# A nanobody against a GHMP kinase C-terminal domain: interface review

## How the starting design sits

The target is a GHMP kinase C-terminal domain-containing protein from Chloroflexota, and the chain used here may be only one domain of it. GHMP kinases are a family of enzymes that phosphorylate small molecules.

Target sequence: MTLVIGDTGIASPTSVTVGDVRRGWQAEPQRYETIFDAVGRIVYAARDAVQSGDVAALGRLMDENHALLHEMGVSSVELDRLCAAARQAGALGAKLSGGGRGGNMIALAREAEVESVEQALTAAGARRVVTTVVEPKQN

The binder is a nanobody, a single antibody domain that reaches its target mainly through three loops, CDR1 to CDR3.

Starting design: EVQLVESGGGLVQPGGSLRLSCAASGGTSDAYFMGWFRQAPGKEREFVAAILWDGGFTAYADSVKGRFTISADNSKNTAYLQMNSLKPEDTAVYYCAKIDLYLDVDWGQGTLVTVSS

Predicted complex (target, then binder):
């Protein structure tokens, strides 16, 4: 399976992101209980999808994860736009990802759709696009 | 590389108590959650408890509220789950989790808790 990585070029300081999470948690503690319960369900479903080779299910689980991140306030207009562009270009799923200075998203794509996903991310404003092949394992 | 080591599982009678520990090593000093999840045979892995790493905020599944308490010792990079008033329904493999703010999760190997007469 193939991951296409888009970088917005916009850094997000960790302390700002932590502050948003803390405020959200203080305001609605049960929302985070629901988020963590969804994390557990996603782990179970991902193991089933890997064992059966169901890459479409893996893509849907990535989309569910991104929706949780959006609800937590850790996404951005730029990242949401990149994820939407990747899906419209044929990605199986897309979500924001941490790492480096922040501002990254990942999309899962079949080999046939990789080029269209790469082009869609660039057109949607990604400053850098990197593609890597990942062997389905663990989870 | 993050490594998580659980300990403290075992066999206990209904109404009893256990304390699970999860020692974390490696990784970064970025903000994250430490959590406990559990999985009974043939069931989905379910959320039990989570704590924001600096100990400020906790969350619990409804099924364990009032019985389980999560805590953290930052100086030892260790999270704890105090489990009181245990019920047969609590029987499961308990997994420690390190969850970053992007919901990427590192899992421990699991420790078995059996609640039985």
């Amino acid at each position: 399976m193939t991951l296409v990585i888009g970088d917005t070029g916009i850094a997000s300081p960790t302390s700002v992101t932590v502050g948003d999470v803390r405020r959200g948690w203080q305001a609605e503690p049960q929302r985070y209980e629901t988020i963590f319960d969804a994390v557990g369900r996603i782990v179970y479903a991902a193991r089933d999808a890997v064992q059966s080779g169901d890459v479409a299910a893996l893509g849907r689980l990535m989309d569910e994860n991104h929706a949780l991140l959006h609800e937590m306030g850790v996404s951005s207009v730029e990242l949401d736009r990149l994820c939407a562009a990747a899906r419209q270009a044929g990605a199986l799923g897309a979500k924001l990802s941490g790492g480096g200075r922040g501002g990254n998203m990942i999309a899962l794509a079949r080999e046939a759709e990789v080029e269209s996903v790469e082009q869609a991310l660039t057109a949607a404003g990604a400053r850098r696009v990197v593609t890597t092949v990942v062997e389905p394992k663990q989870n | 590389e993050v490594q998580l080591v659980e300990s403290g599982g075992g066999l206990v009678q209904p109404g009893g108590s256990l304390r699970l520990s999860c020692a974390a090593s490696g990784g970064t000093s970025d903000a994250y959650f430490m959590g406990w999840f559990r999985q009974a045979p043939g069931k989905e892995r379910e959320f039990v408890a989570a704590i924001l790493w600096d100990g400020g905020f906790t969350a619990y599944a409804d099924s364990v509220k009032g019985r389980f308490t999560i805590s953290a010792d930052n100086s030892k990079n260790t999270a704890y789950l105090q489990m009181n008033s245990l019920k047969p329904e609590d029987t499961a493999v308990y997994y420690c989790a390190k969850i970053d703010l992007y919901l990427d999760v590192d899992w421990g190997q699991g420790t078995l808790v059996t609640v039985s007469s």

Residues are numbered sequentially along each chain, not by an antibody scheme. All structures and rankings here come from a structure prediction model; no assay has measured any binding.

The binder lies mostly across target helices. Phe33 (CDR1), Ala50 and Ala59 (CDR2) and Ile99 (CDR3) gather around the target's Phe36, with Phe33 and Ala59 also meeting its Trp25. Phe57 in CDR2 covers the target's Arg22, Trp25 and Gln26, and Asp54 forms a salt bridge with Arg22. In CDR3, Leu101 meets the target's Thr17 and Val18, Tyr102 lies over the loop at Ser97 and Gly98, Leu103 sits among Ile35, Val39, Leu68, Leu69 and Met72, and Asp104 pairs with Lys95. The framework helps too: Phe47 touches the target's Glu33, Phe36 and Asp37, while Lys65 forms a salt bridge with Glu33.

## CDR2 position 57 and the tip of CDR3

The first mutant carries F57D, which swaps an aromatic ring resting on the target's Arg22, Trp25 and Gln26 for a short acid. It is predicted to be tolerated, ranking about level with the starting design, which remains the working design. Asp57 gains a salt bridge with Arg22 and a hydrogen bond to Gln26. Those polar contacts may roughly offset the lost aromatic surface.

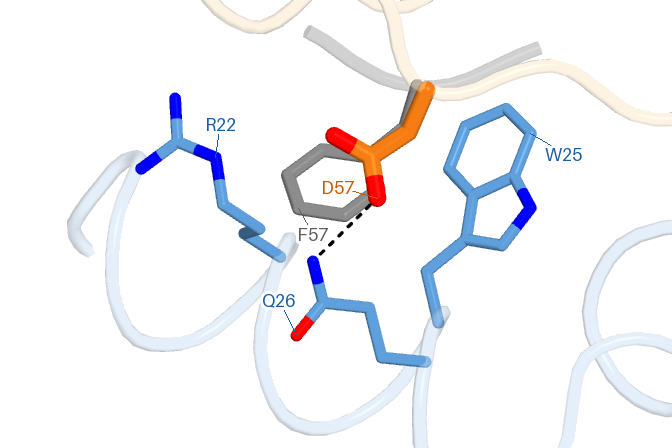
F57D, with the old side chain in gray, the new one in orange and the target's Arg22, Trp25 and Gln26 in blue. Here and below, any dashes link polar atoms that lie close in one sampled model; the text goes by what most predictions agree on, which may be fewer bonds.

The next mutant combines L101F and Y102L. In the working design, Leu101 touches the target's Thr17 and Val18, and Tyr102 touches Leu96, Ser97 and Gly98. The pair ranks about the same, so neither replacement is kept. Phe101 spreads over Val16, Thr17, Val18 and Val21, but Leu102 keeps only Gly98 and the Asp104 salt bridge with Lys95 disappears. Gains at one residue may be cancelling losses at others; the pair cannot show how much each replacement contributes.

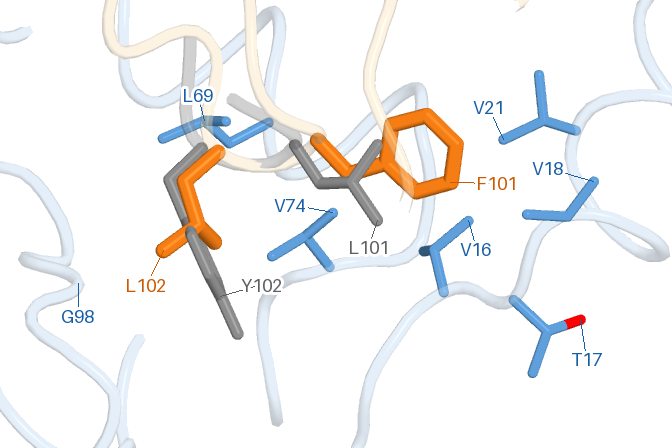
L101F and Y102L near the target's Val16, Thr17, Val18, Val21 and Gly98.

## Leu103 and the apolar helix patch

L103S replaces a leucine surrounded by the target's Ile35, Val39, Leu68, Leu69 and Met72 with a small, polar serine. This mutant ranks far worse, and the working design stands. The model no longer settles on a reliable placement for the binder, so there are no new contacts to read. The likely reason is that serine offers too little apolar surface for this greasy patch.

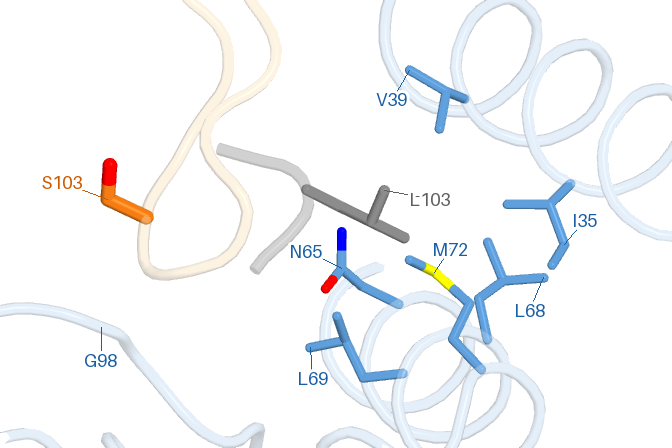
L103S laid onto the earlier design's placement, near the target's Ile35, Val39, Leu68, Leu69 and Met72.

L103H puts a polar aromatic ring at the same position, in place of the same leucine contacts. It is predicted to impair binding and is not carried forward. His103 still touches Val39, Leu68, Leu69 and Met72, and adds a hydrogen bond to Asn65, but it loses Ile35. Asp104 also loses its salt bridge with Lys95. A polar ring is probably a poorer match than leucine for mostly apolar neighbours, even with one hydrogen bond gained.

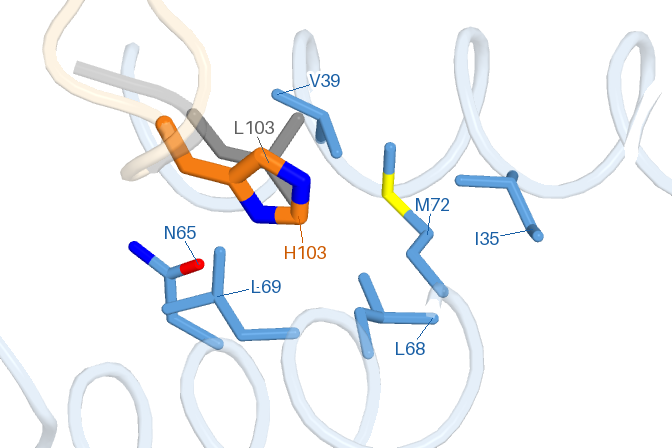
L103H among the target's Ile35, Val39, Asn65, Leu68, Leu69 and Met72.

## CDR2 positions 57 and 50

F57W enlarges the aromatic side chain that rests on the target's Arg22, Trp25 and Gln26. The mutant ranks worse than the working design, which is unchanged. Trp57 touches the same three residues, and Leu101 even picks up Val21, so the contacts do not explain the drop.

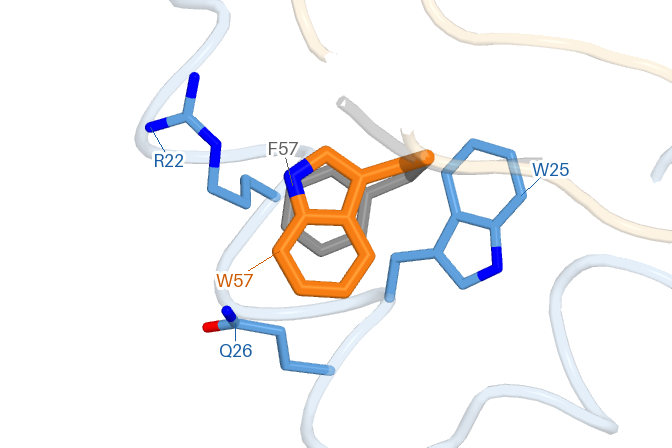
F57W beside the target's Arg22, Trp25 and Gln26.

Another mutant pairs A50L with F57M. Ala50 is a small residue against the target's Phe36, and Phe57 has the three contacts already described. Together the replacements are predicted to impair binding, and both are dropped. Leu50 still meets Phe36, but Met57 keeps only Trp25, and both Phe47 and Ile99 lose their contact with Phe36. The larger residue at 50 may crowd the area around Phe36, though the lost contacts at 57 could matter as much.

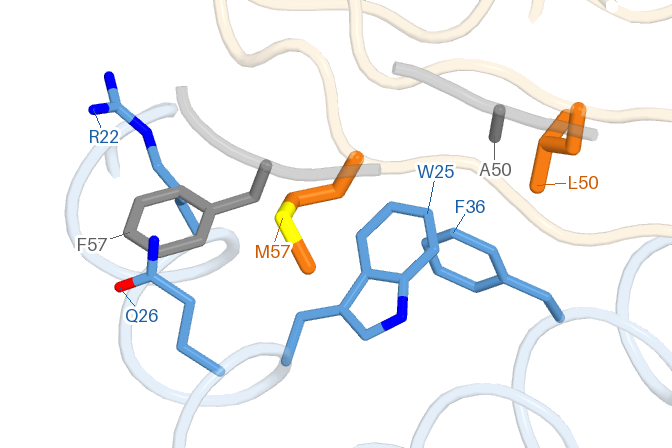
A50L and F57M near the target's Arg22, Trp25, Gln26 and Phe36.

## CDR3 positions 101 and 104

L101D places a negative charge where leucine touches the target's Thr17 and Val18. The mutant is predicted to be severely damaging, and leucine stays. The model again finds no dependable placement. An acid is likely a poor fit for a surface rich in valine.

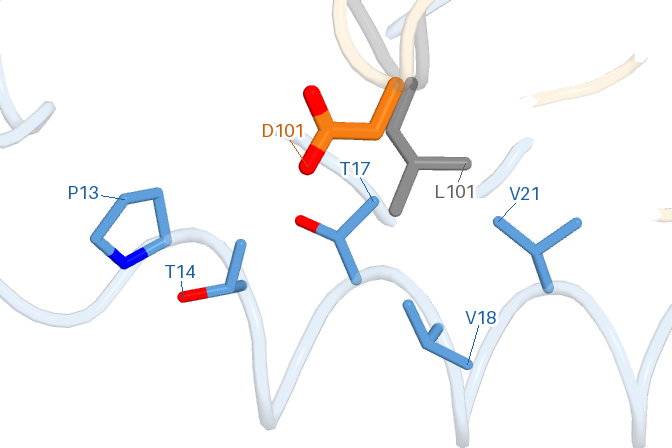
L101D near the target's Pro13, Thr14, Thr17, Val18 and Val21.

The next mutant joins T58V to D104S. Thr58 only grazes the target's Trp25, while Asp104 forms the salt bridge with Lys95. The pair is predicted to be tolerated, with no real change in rank, and the working design keeps Thr58 and Asp104. Val58 makes the same marginal contact, and Ser104 has no steady partner. The salt bridge may therefore add little in this context, unless T58V is masking its loss.

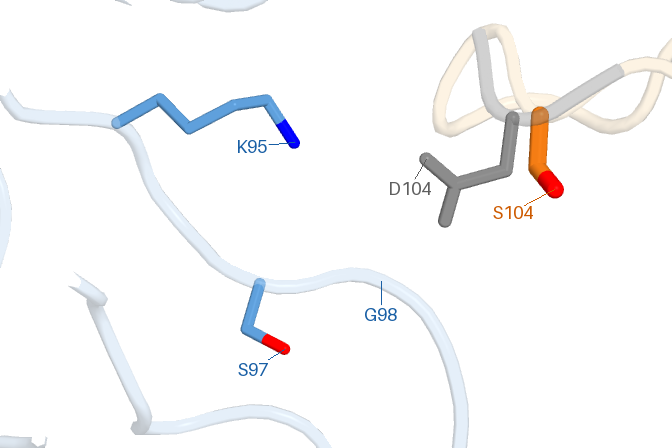
D104S near the target's Lys95, Ser97 and Gly98.

## Position 57 and its CDR1 neighbours

F57N replaces the aromatic ring over the target's Arg22, Trp25 and Gln26 with a compact, uncharged polar side chain. This mutant ranks better than the starting design and becomes the new working design, so Asn57 is carried forward. Asn57 still touches Arg22 and Trp25 but no longer Gln26. A small polar group may suit this partly polar edge better than a large ring, though the contact list alone would not predict a gain.

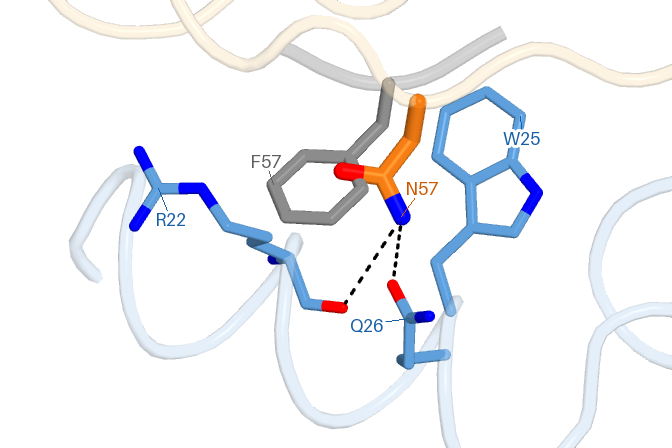
F57N beside the target's Arg22, Trp25 and Gln26.

From this new base, one mutant combines A31V with N57F. Ala31 in CDR1 touches the target's Val18, and Asn57 touches Arg22 and Trp25. The pair ranks worse, and the working design keeps Ala31 and Asn57. Val31 still meets Val18, while Phe57 meets Trp25 and Gln26 but not Arg22. The drop fits the earlier preference for asparagine over phenylalanine at 57, though A31V may also contribute.

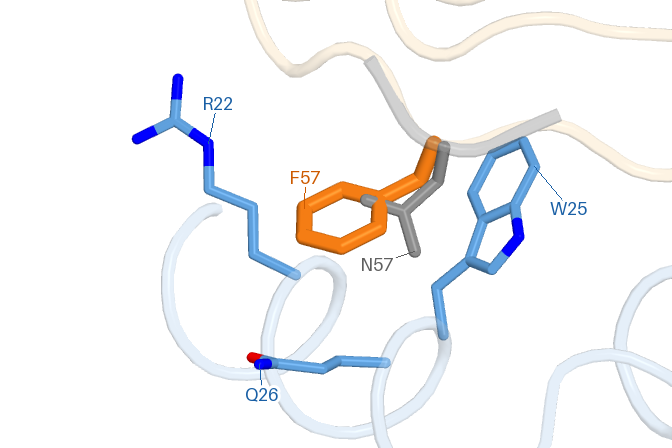
N57F beside the target's Arg22, Trp25 and Gln26.

D30Q changes a CDR1 residue that has no steady contact with the target, removing a negative charge. It is predicted to be neutral, and Asp30 stays. Gln30 finds no steady contact either, which fits the lack of effect.

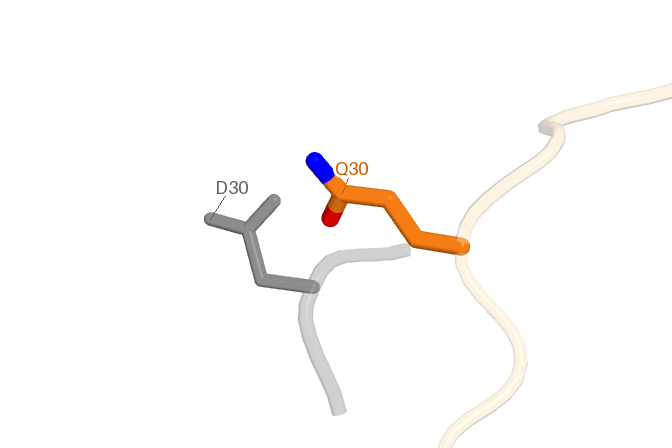
D30Q, with the old binder laid onto the new placement and no target residue close enough to be drawn.

## Position 102 over the target loop

Y102T trims a tyrosine that, in the current working design, touches the target's Val74, Leu96 and Gly98. The mutant ranks level with its parent, and Tyr102 is retained. Thr102 keeps Leu96 and Gly98 but gives up Val74. Much of the tyrosine ring is apparently dispensable here.

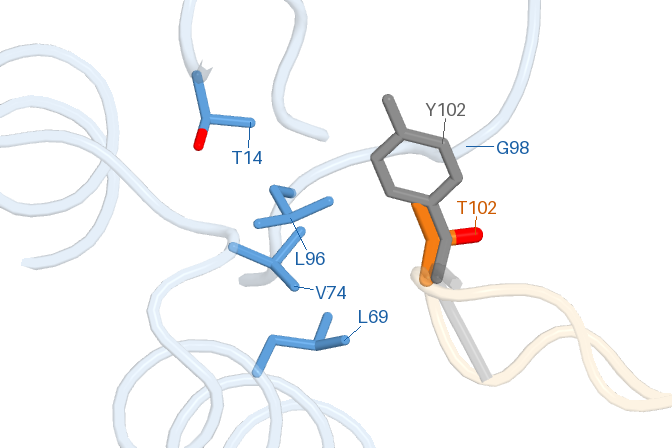
Y102T near the target's Val74, Leu96 and Gly98.

Y102R tests a long, positively charged side chain against the same three tyrosine contacts. It too is predicted to be tolerated without a clear gain, so the working design does not change. Arg102 touches only Gly98. The new charge finds no acidic partner, which may be why it brings no advantage.

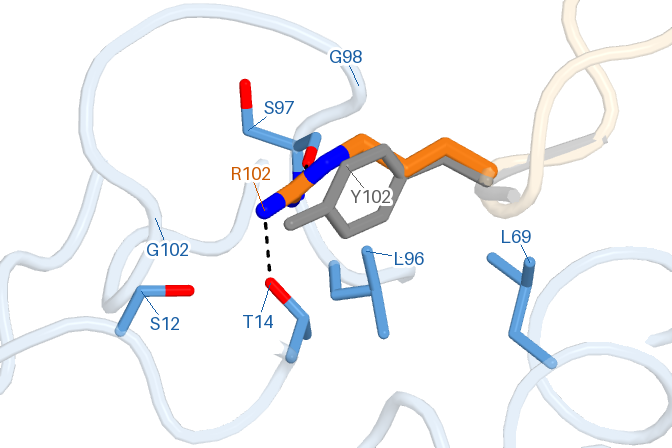
Y102R near the target's Leu96, Ser97 and Gly98.

## Position 101 in combination

W53N and L101W come together in the next mutant. Trp53 in CDR2 has no steady contact with the target, and Leu101 now touches Val16. The pair is predicted to impair binding, and neither replacement is kept. Asn53 still touches nothing steadily, while Trp101 reaches Val18, Val21 and Val74, and Asp54 regains a salt bridge with Arg22. More contacts do not bring a better rank here; tryptophan may simply be too bulky for the site, but W53N cannot be ruled out as a cause.

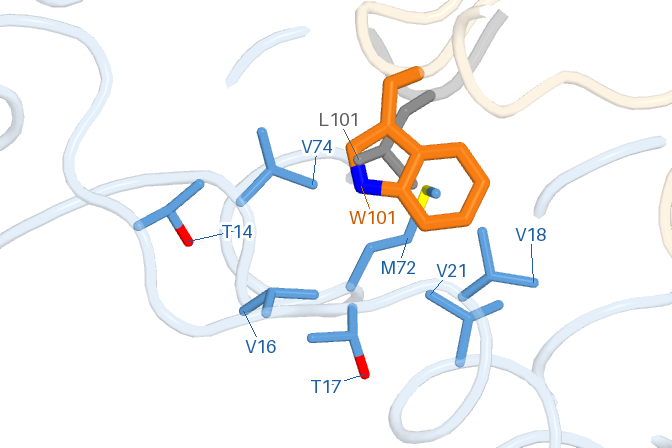
L101W near the target's Val16, Val18, Val21 and Val74.

Another mutant carries L101E and L103W. Leu101 touches the target's Val16, and Leu103 still fills the patch of Ile35, Val39, Leu68, Leu69 and Met72. The mutant ranks far worse, leaving both leucines in place. Glu101 remains against Val16, whereas Trp103 shifts toward Tyr32 and Phe36 and loses Val39 and Leu68. A charge beside valine and an oversized ring at 103 are both plausible causes, and the pair does not separate them.

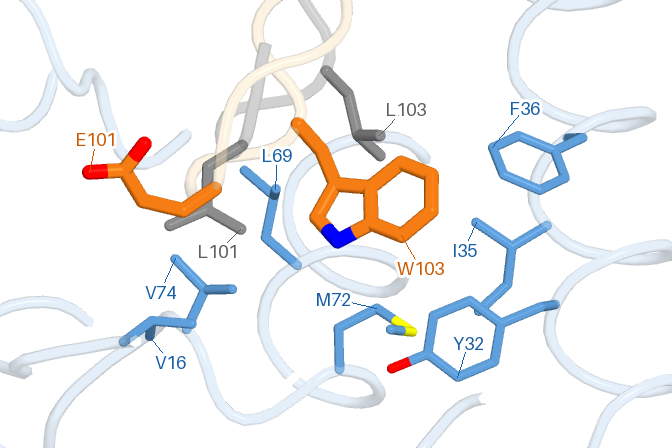
L101E and L103W near the target's Val16, Tyr32, Ile35, Phe36, Leu69 and Met72.

L101F and D104E are combined next. Leu101 touches the target's Val16, and Asp104 makes only marginal contact with Lys95. This mutant is predicted to improve binding and becomes the working design, carrying Phe101 and Glu104 forward alongside Asn57. Phe101 covers Val16, Val18 and Val21, and Glu104 forms a hydrogen bond to the backbone of Gly98. A broader apolar side chain and a longer acid could each help, but their shares are unknown.

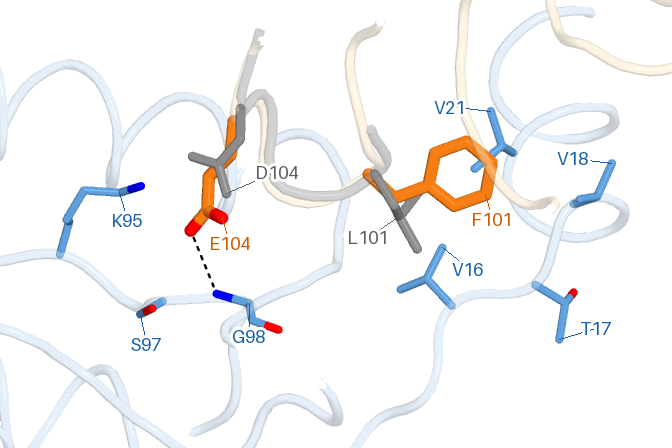
L101F and D104E near the target's Val16, Val18, Val21, Lys95 and Gly98.

## Position 102 beside Phe101 and Glu104

Y102S replaces the tyrosine that touches the target's Val74, Leu96 and Gly98 with a very small polar residue. The mutant ranks better again, and Ser102 joins the working design. Its backbone hydrogen-bonds to Lys95, and its side chain to the backbone of Gly99. Glu104 gains a salt bridge with Lys95, and the backbone of Leu103 a hydrogen bond to Asn65, although Leu52 loses Val18 and Val21. A small residue may let CDR3 settle closer to this polar loop.

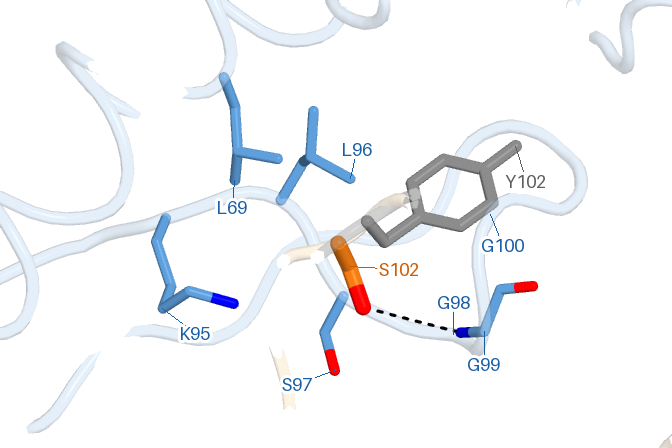
Y102S near the target's Lys95, Leu96, Ser97, Gly98 and Gly99.

## The resulting design

The best design overall carries F57N, L101F, Y102S and D104E, and ranks far better than the starting design. The model is confident in its interface.

Final design: EVQLVESGGGLVQPGGSLRLSCAASGGTSDAYFMGWFRQAPGKEREFVAAILWDGGNTAYADSVKGRFTISADNSKNTAYLQMNSLKPEDTAVYYCAKIDFSLEVDWGQGTLVTVSS

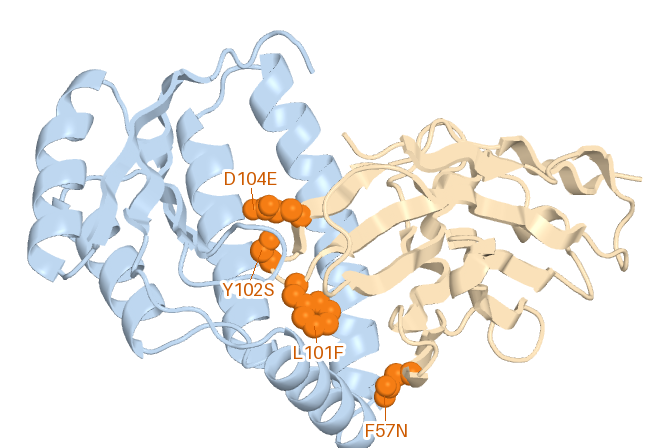
The whole final complex, with the target in pale blue, the binder in pale orange and the side chains that differ from the start as orange spheres.

## What this target wants from a binder

The predictions favor an apolar CDR3 anchored by leucine at 103. Among the target's Ile35, Val39, Leu68, Leu69 and Met72, serine ranks far worse and histidine worse; tryptophan also fails, though only alongside L101E.

Position 101 faces the target's valines and favors a mid-sized apolar side chain. Phenylalanine appears in one neutral pair and one improved pair, so its own benefit is likely but not isolated. Acids are best avoided: aspartate alone is severely damaging, and glutamate fails in a pair. Tryptophan also looks doubtful.

Position 102 is forgiving. Threonine and arginine change little, as does leucine alongside L101F, while serine ranks better once Phe101 and Glu104 are present. At 104, an acid near the target's Lys95 looks useful, with glutamate part of an improved pair, but serine is tolerated in another pair, so the charge does not appear essential.

At position 57, beside the target's Arg22 and Trp25, asparagine is favored. Aspartate merely matches phenylalanine, and tryptophan ranks worse; methionine does too, though only with A50L. Around the target's Phe36, it is prudent to keep Ala50 small, although that warning rests on the same pair. Across the interface, the predictions reward side chains that suit their surroundings more reliably than those that simply touch more residues.